# Single and combined changes in a two-helix minibinder against a PaaI family thioesterase

The surface covered by the binder is mostly greasy: a target helix lined with aliphatic and aromatic side chains, with one acidic residue among them and a few loop residues at the margin. The target is a PaaI family thioesterase from Novosphingobium, and the binder is an 82-residue minibinder. Complexes and binding outcomes alike were computed from models, and none of them was measured.

Target sequence: MILRCEGERSARVRLLDVERRHSNLHGNIHGGVTLAFIDVAMFATTFSVLGPEIYGAVTLDLHNQFIGAGLIGKPLDVVCEVMRETGRMVFLRGTVEQDDNLVSSFLGTLRKPSAR

Starting binder sequence: QKKLSPALFEVALMGRLANAVAGIAKSSGGGDKEAVKAILEDLIESLEEMLSSGDDAYNSKEFKKEAKKAIKYFRKLIKEIQ

Backbone model:
């Protein structure tokens, strides 16, 4: 898994997928797995943009629109941007891509950890 | 300057992904369990490659400690899914 900052408010997170030996010739990535990766990418982008104080942030919502098939055996990229930060919330948007093929688009919200 | 090292941050993200996909496997039927196991095995293999790479980015004591802890944890998650 590789993180690259691509702007002041955005990052690209890549999951390198290992080819499965007998089931991945024509396999699609499960939708639940893609959503889990988007959640990780939202956190990673927010951490990169806002710094370590958001450690412990939790996802409040994730709205995802599947557009194309995600394929096992290829890297999966999430390009994610922090749209706005408030006192308690971080609003994000992004896309999921493989080899310039659009897999999905999404909006998400993180809740910052409580100060203690 | 104020960021965690890239290597340590990568281990933290792998941990977050592992927890999320393990949660999916526990709440779903058998189909998702095999996909989740494959992801956890891929994360373990990635960490093992990092530990053996000789790359300066992956050579710190802190990284090696956290990477080894993560590998043990991911193996535990795989057993719990089975």
């Amino acid at each position: 898994m590789i993180l690259r900052c691509e702007g002041e408010r955005s990052a690209r997170v890549r999951l390198l997928d290992v080819e499965r030996r007998h089931s991945n010739l024509h396999g699609n990535i499960h939708g639940g797995v893609t959503l889990a990766f988007i959640d990780v990418a939202m956190f990673a982008t927010t951490f990169s943009v806002l710094g370590p104080e958001i450690y412990g942030a939790v996802t409040l919502d994730l709205h995802n629109q599947f557009i194309g098939a995600g394929l096992i055996g290829k890297p999966l990229d999430v390009v994610c941007e922090v749209m706005r930060e408030t006192g308690r919330m971080v609003f994000l948007r992004g896309t999921v891509e493989q080899d310039d093929n659009l897999v999905s688009s999404f909006l998400g919200t993180l809740r910052k950890p409580s100060a203690r | 300057q104020k960021k965690l090292s890239p290597a340590l941050f990568e281990v933290a993200l792998m941990g977050r992904l592992a927890n999320a996909v393990a949660g999916i496997a526990k709440s779903s039927g058998g189909g998702d369990k095999e996909a989740v196991k494959a992801i956890l095995e891929d994360l373990i293999e990635s960490l093992e490659e990092m530990l053996s790479s000789g790359d300066d980015a992956y050579n710190s004591k802190e990284f090696k400690k956290e990477a080894k802890k993560a590998i043990k944890y991911f193996r535990k998650l795989i057993k719990e899914i089975q």

In the starting model, the first helix of the binder lay along the target helix. Binder F9 and L13 sat over target A44 and F43, and L17 and A20 met target A36. R16 reached target D39 through a salt bridge, and I24 rested on target G32. The second binder helix ran beside target H30, V33 and V18. Each candidate below was built from the best design up to that point, called the reference.

## D to E at position 32

D32 sat at the start of the binder's second helix, where its side chain rested against target H30. The change kept the negative charge and lengthened the side chain.

The change was predicted to make the binder neither tighter nor looser, and the reference was kept. E32 no longer held a steady contact with the target. The contact with H30 probably contributed little in this background.

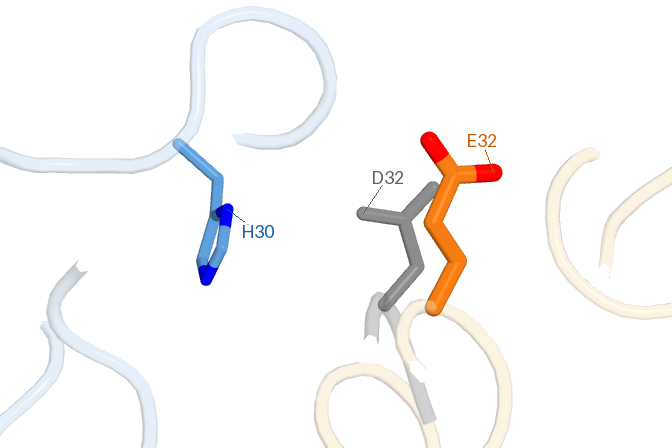
D to E at position 32, with the old side chain in gray, the new one in orange and target H30 in blue. In every panel, a dashed line is a polar contact in that particular model; the text counts only contacts that most of the models share.

## L to P at position 17

L17 lay midway along the first helix, packed against target A36 and V40. The change replaced a flexible aliphatic side chain with a ring that closes back onto the backbone.

Owing to this change, the complex was predicted to weaken, and the reference stayed as it was. The model of the complex was too uncertain for its new contacts to be read. A likely reason is that proline fits poorly inside a helix, so the damage may have gone beyond the lost leucine.

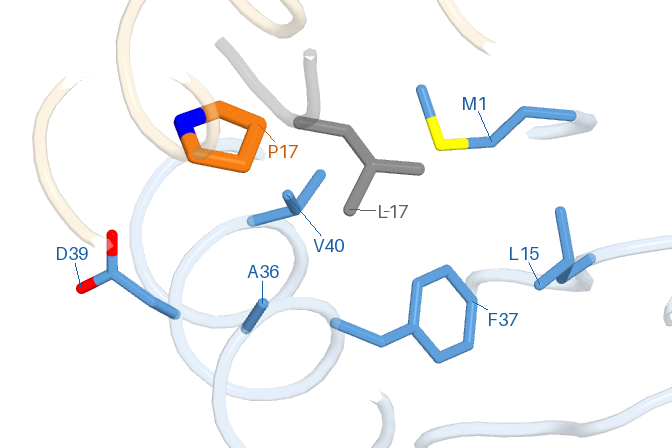
L to P at position 17, near target A36, V40 and neighboring residues.

## D to E at position 42

D42, on the second helix, packed against target V18. As at position 32, the change added length and kept the charge.

In this candidate, the bond with the target was predicted to be as strong as in the reference, which was retained. E42 left V18 and only grazed target D17 and R21. One weak contact had been exchanged for others, which may be why little changed.

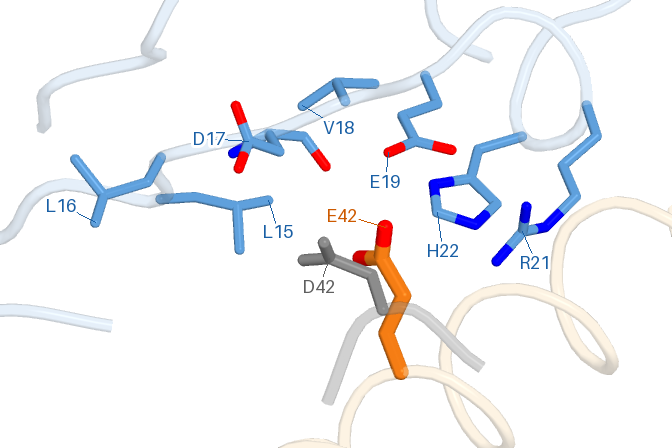
D to E at position 42, near target V18, D17 and R21.

## A to Q at position 35

A35 faced the target from the second helix, but its short side chain made only slight contact with target V33. The change introduced a longer, uncharged side chain ending in an amide.

Predicted binding was greatly improved, and Q35 was carried forward into a new reference. The Q35 side chain hydrogen-bonded to the backbone of target N28 and H30, and also packed against I29, H30 and I72. The likely reason is that an amide can satisfy polar backbone groups while the rest of the side chain covers greasy neighbors, neither of which alanine could do here.

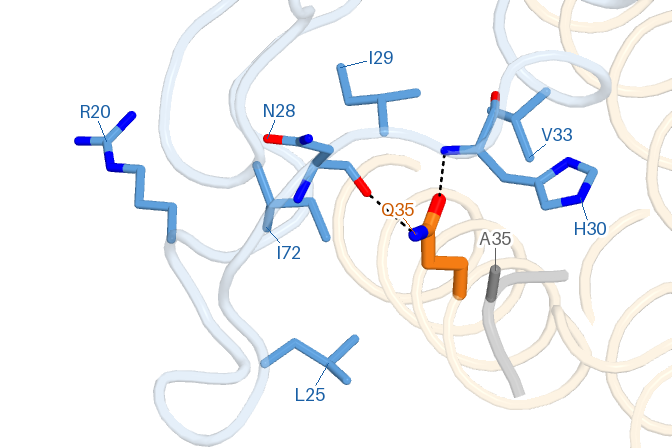
A to Q at position 35, beside target N28, I29, H30 and I72.

## L to H at position 17

In the new reference, L17 packed against target M1, A36 and V40. This change put a polar, aromatic ring in its place.

The change was expected to give a looser binder than the reference, so L17 was retained. H17 still touched M1 and V40 and added target L15, but it lost A36. Nearby, R16 no longer packed on V40, while binder E41 gained a hydrogen bond to target H22. Histidine's polarity probably suited this greasy patch less well than leucine did, and the new hydrogen bond did not make up for it in the prediction.

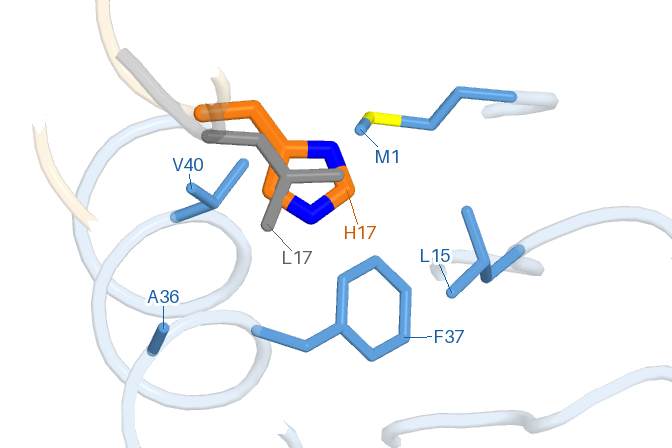
L to H at position 17, near target M1, L15, A36 and V40.

## I to H at position 24

I24, near the end of the first helix, packed against target G32. The change exchanged a branched aliphatic side chain for a polar ring.

Owing to the change, the complex was predicted to hold as before, neither stronger nor weaker, and I24 remained in the reference. H24 still packed against G32, and binder D42 formed a salt bridge with target R21. Glycine has no side chain of its own to match, which may be why either residue served.

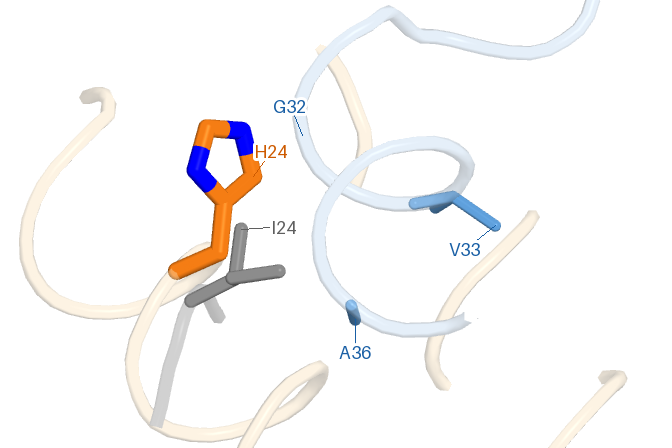
I to H at position 24, over target G32 and near V33 and A36.

## E to S at position 49

E49, farther along the second helix, formed a salt bridge with target R21. The change removed the charge and shortened the side chain.

In this candidate, the bond with the target was modelled as about equal in strength to that in the reference, which did not change. S49 made no steady contact with the target, and Q35 lost its packing on target H30. The salt bridge to R21 therefore seems to have added little to predicted binding.

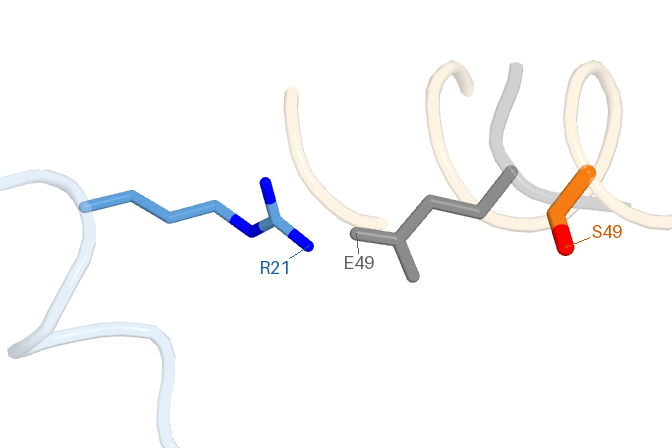
E to S at position 49, with target R21.

## V to L at position 21

V21, on the first helix, only brushed target A36. The change kept an aliphatic side chain and made it one carbon longer.

Binding was predicted to improve plainly, and L21 joined Q35 in the reference. L21 packed against both V33 and A36 of the target, while binder I39 shifted from V33 to F37. The larger side chain probably covered more of the greasy surface than valine could.

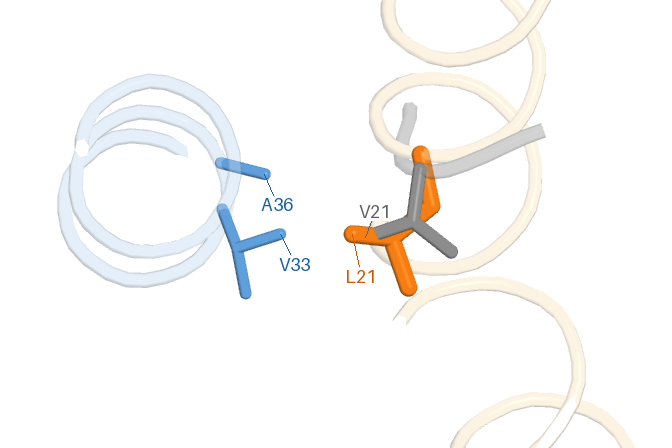
V to L at position 21, against target V33 and A36.

## L to I at position 4

L4 sat in the loop before the first helix and packed against target F47. The change preserved the size and greasy character of the side chain and altered only its branching.

The binder was predicted to become neither tighter nor looser, and L4 was kept. I4 packed against the same phenylalanine. The two side chains are isomers, so a similar result is unsurprising.

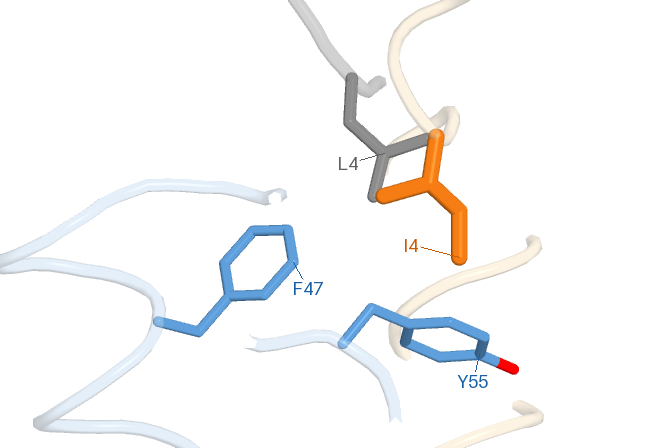
L to I at position 4, near target F47 and Y55.

## L to R at position 13

L13 lay on the first helix among target M1, V40, F43 and A44. The change substituted a long, positively charged side chain.

Owing to the change, the complex was predicted to weaken severely, and the reference kept L13. R13 still touched M1 and A44 but lost V40 and F43, and binder L17 and I39 both lost their contact with target F37. The probable cause is the cost of placing a charge among greasy residues.

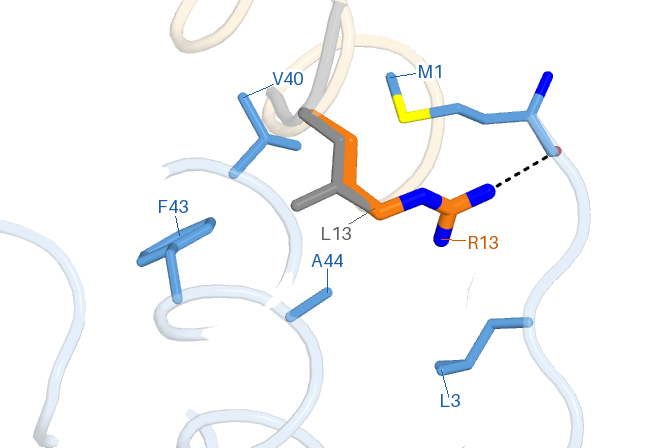
L to R at position 13, among target M1, V40, F43 and A44.

## M to Y at position 14

M14, also on the first helix, only skimmed target M1. The change introduced a larger aromatic side chain with a hydroxyl group.

In this candidate, the bond with the target was predicted to match that of the reference, and M14 stayed. Y14 packed more fully on M1, and binder A12 gained target Y55. Against that, L17 and I39 lost their packing on target F37. These gains and losses may have offset one another.

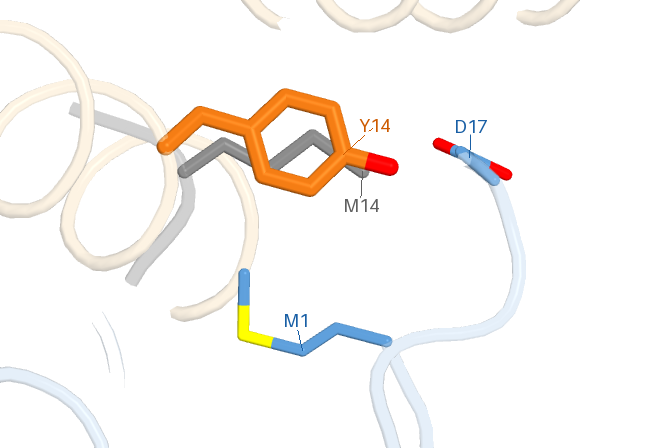
M to Y at position 14, near target M1 and D17.

## R to Y at position 16

R16, on the first helix, combined several contacts. It formed a salt bridge with target D39, hydrogen-bonded to T59 and to the backbone of A57, and packed on V40 and F43. The change replaced it with an uncharged aromatic side chain.

Predicted binding was impaired, and R16 was retained. Y16 kept only the packing on F43. Elsewhere, D32 gained a hydrogen bond to target H30, but the G31 backbone lost one to the same residue. A20 also lost target A36, and I39 lost F37. Tyrosine carries no positive charge to pair with D39, which probably accounts for part of the loss.

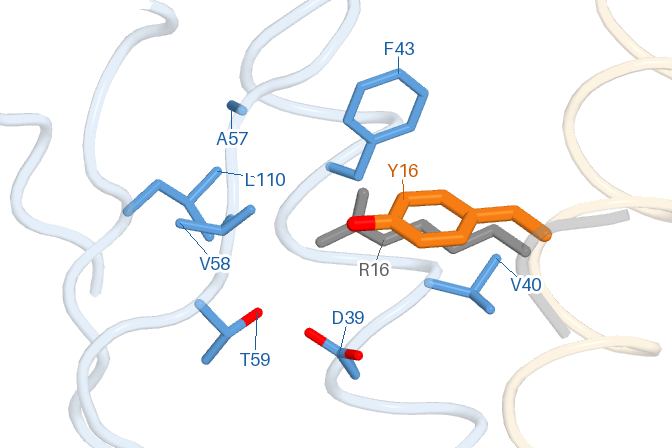
R to Y at position 16, near target D39, V40, F43, A57 and T59.

## K to E at position 2

K2, in the loop at the start of the binder, hydrogen-bonded through its side chain to the backbone of target S48. The change reversed its charge.

The change was predicted to leave the binder about as tight as the reference, and K2 was kept. E2 had no steady contact with the target. The lost hydrogen bond, at the very end of the chain, probably mattered little.

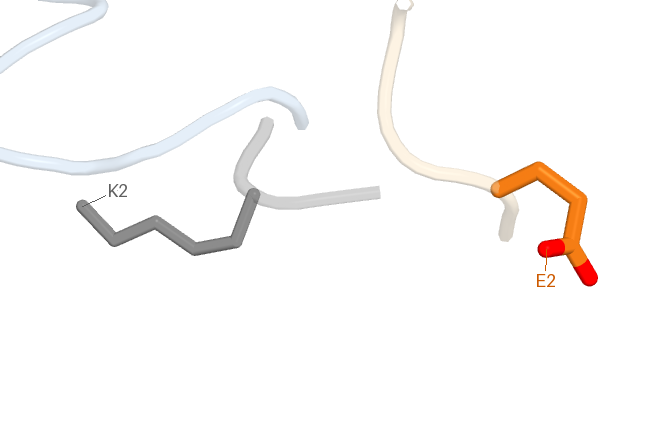
K to E at position 2, with the old binder laid onto the new pose and no target residue close enough to be drawn.

## A to L at position 20

A20, on the first helix, packed against target A36. The change enlarged a small aliphatic side chain.

Owing to the change, the complex was predicted to strengthen plainly, and L20 was carried forward alongside L21 and Q35. L20 packed against both A36 and D39 of the target. Binder I39 moved from F37 to L16, and binder E45 lost a salt bridge with R21. The wider greasy contact made by leucine probably outweighed that loss.

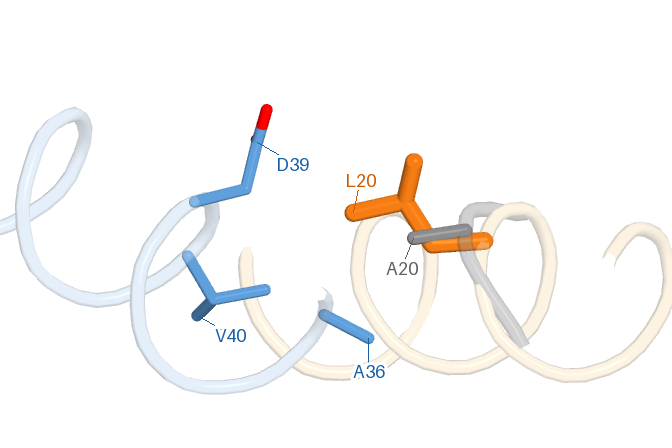
A to L at position 20, against target A36, D39 and V40.

## F to Y at position 9, D to A at position 32 and K to I at position 37

Three changes were made together. F9, on the first helix, packed on target F43, A44 and F47. D32 packed on target H30 and hydrogen-bonded to it. K37, on the second helix, had no steady contact with the target.

In this candidate, the bond with the target was predicted to be stronger than in the reference, by a plain margin, and all three changes were carried forward. Y9 packed on F47 and Y55 instead of F43 and A44. A32 still touched H30 without the hydrogen bond, and I37 remained out of contact. Around them, E34 gained target L25 and I39 regained F37, while L4 lost F47, L13 lost F43 and A38 lost L25. These mixed contacts do not explain the gain, and no candidate separated the three changes, so none can be credited alone.

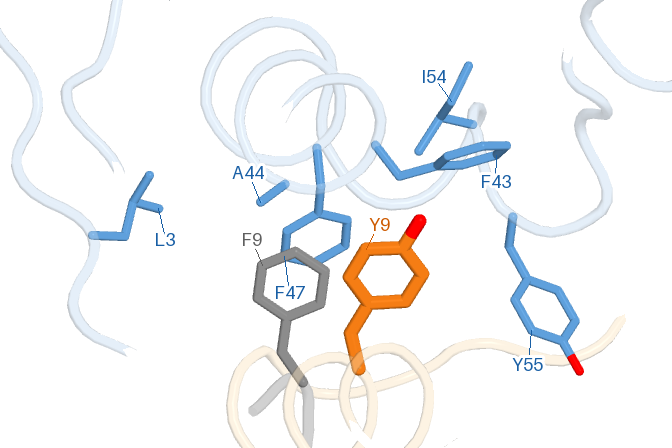
F to Y at position 9, one of three changes made together, near target F43, A44, F47 and Y55.

## R to I at position 16

R16 again bridged to target D39, hydrogen-bonded to T59 and packed on V40 and F43. This change replaced it with an uncharged aliphatic side chain.

Predicted binding was impaired, and the reference kept R16. I16 packed only on V40. Y9 gained a hydrogen bond to the backbone of target F43, I39 gained L15, and D42 gained a salt bridge with R21, yet the prediction still fell. As with tyrosine, the loss of the positive charge opposite D39 is a likely contributor.

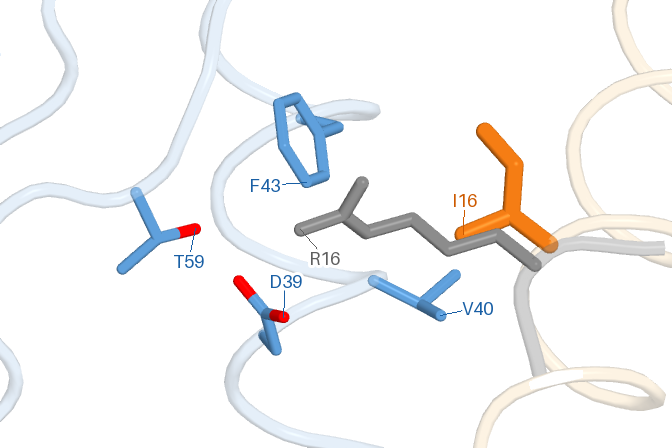
R to I at position 16, near target D39, V40, F43 and T59.

## The best design

The best design was the reference that entered the last comparison. It differed from the starting binder by Y9, L20, L21, A32, Q35 and I37, and was predicted to bind far better.

Final binder sequence: QKKLSPALYEVALMGRLANLLAGIAKSSGGGAKEQVIAILEDLIESLEEMLSSGDDAYNSKEFKKEAKKAIKYFRKLIKEIQ

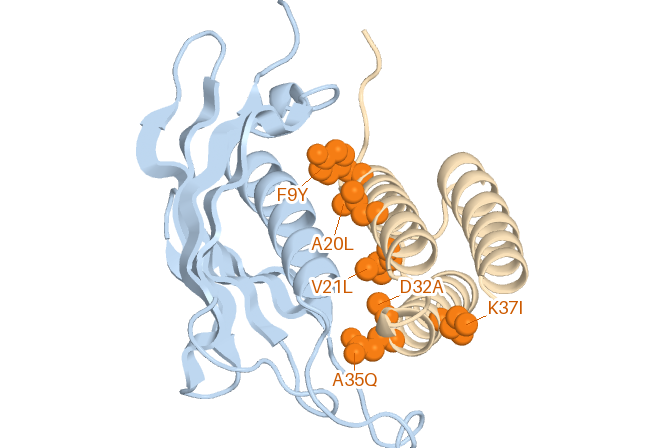
The whole final complex, with the target in pale blue, the binder in pale orange and the side chains that differ from the starting design as orange spheres.

## What this target wants from a binder

The predictions favored a first helix that stays greasy where it crosses the target helix. Leucine at positions 13 and 17 served the patch around target M1, A36 and V40. Arginine at 13, and histidine or proline at 17, were each predicted to weaken binding. At positions 20 and 21, leucine was predicted to do better than the smaller alanine and valine, which left part of the surface near A36 less well covered.

One charge belonged in this setting. Position 16 favored arginine, which faced target D39 and also reached T59. Neither an aromatic nor an aliphatic replacement held up in the predictions. Position 35, on the second helix, favored glutamine, whose side chain met the backbone of target N28 and H30 while packing on I29 and I72.

Other positions were more forgiving, at least in the backgrounds tested. Leucine and isoleucine were predicted to be equivalent at position 4, as were isoleucine and histidine at 24, and methionine and tyrosine at 14. Losing the polar contacts made by K2 or E49 cost little in the predictions, and lengthening D42 changed little. The value of tyrosine at 9, alanine at 32 and isoleucine at 37 remains unresolved, because they were tested only together.

For a new binder to this surface, the predictions favor keeping charge away from position 13, proline out of the middle of the first helix, and a positive side chain opposite D39. They also favor larger aliphatic side chains where small ones only skim the target helix, and an amide where the target's loop backbone is within reach.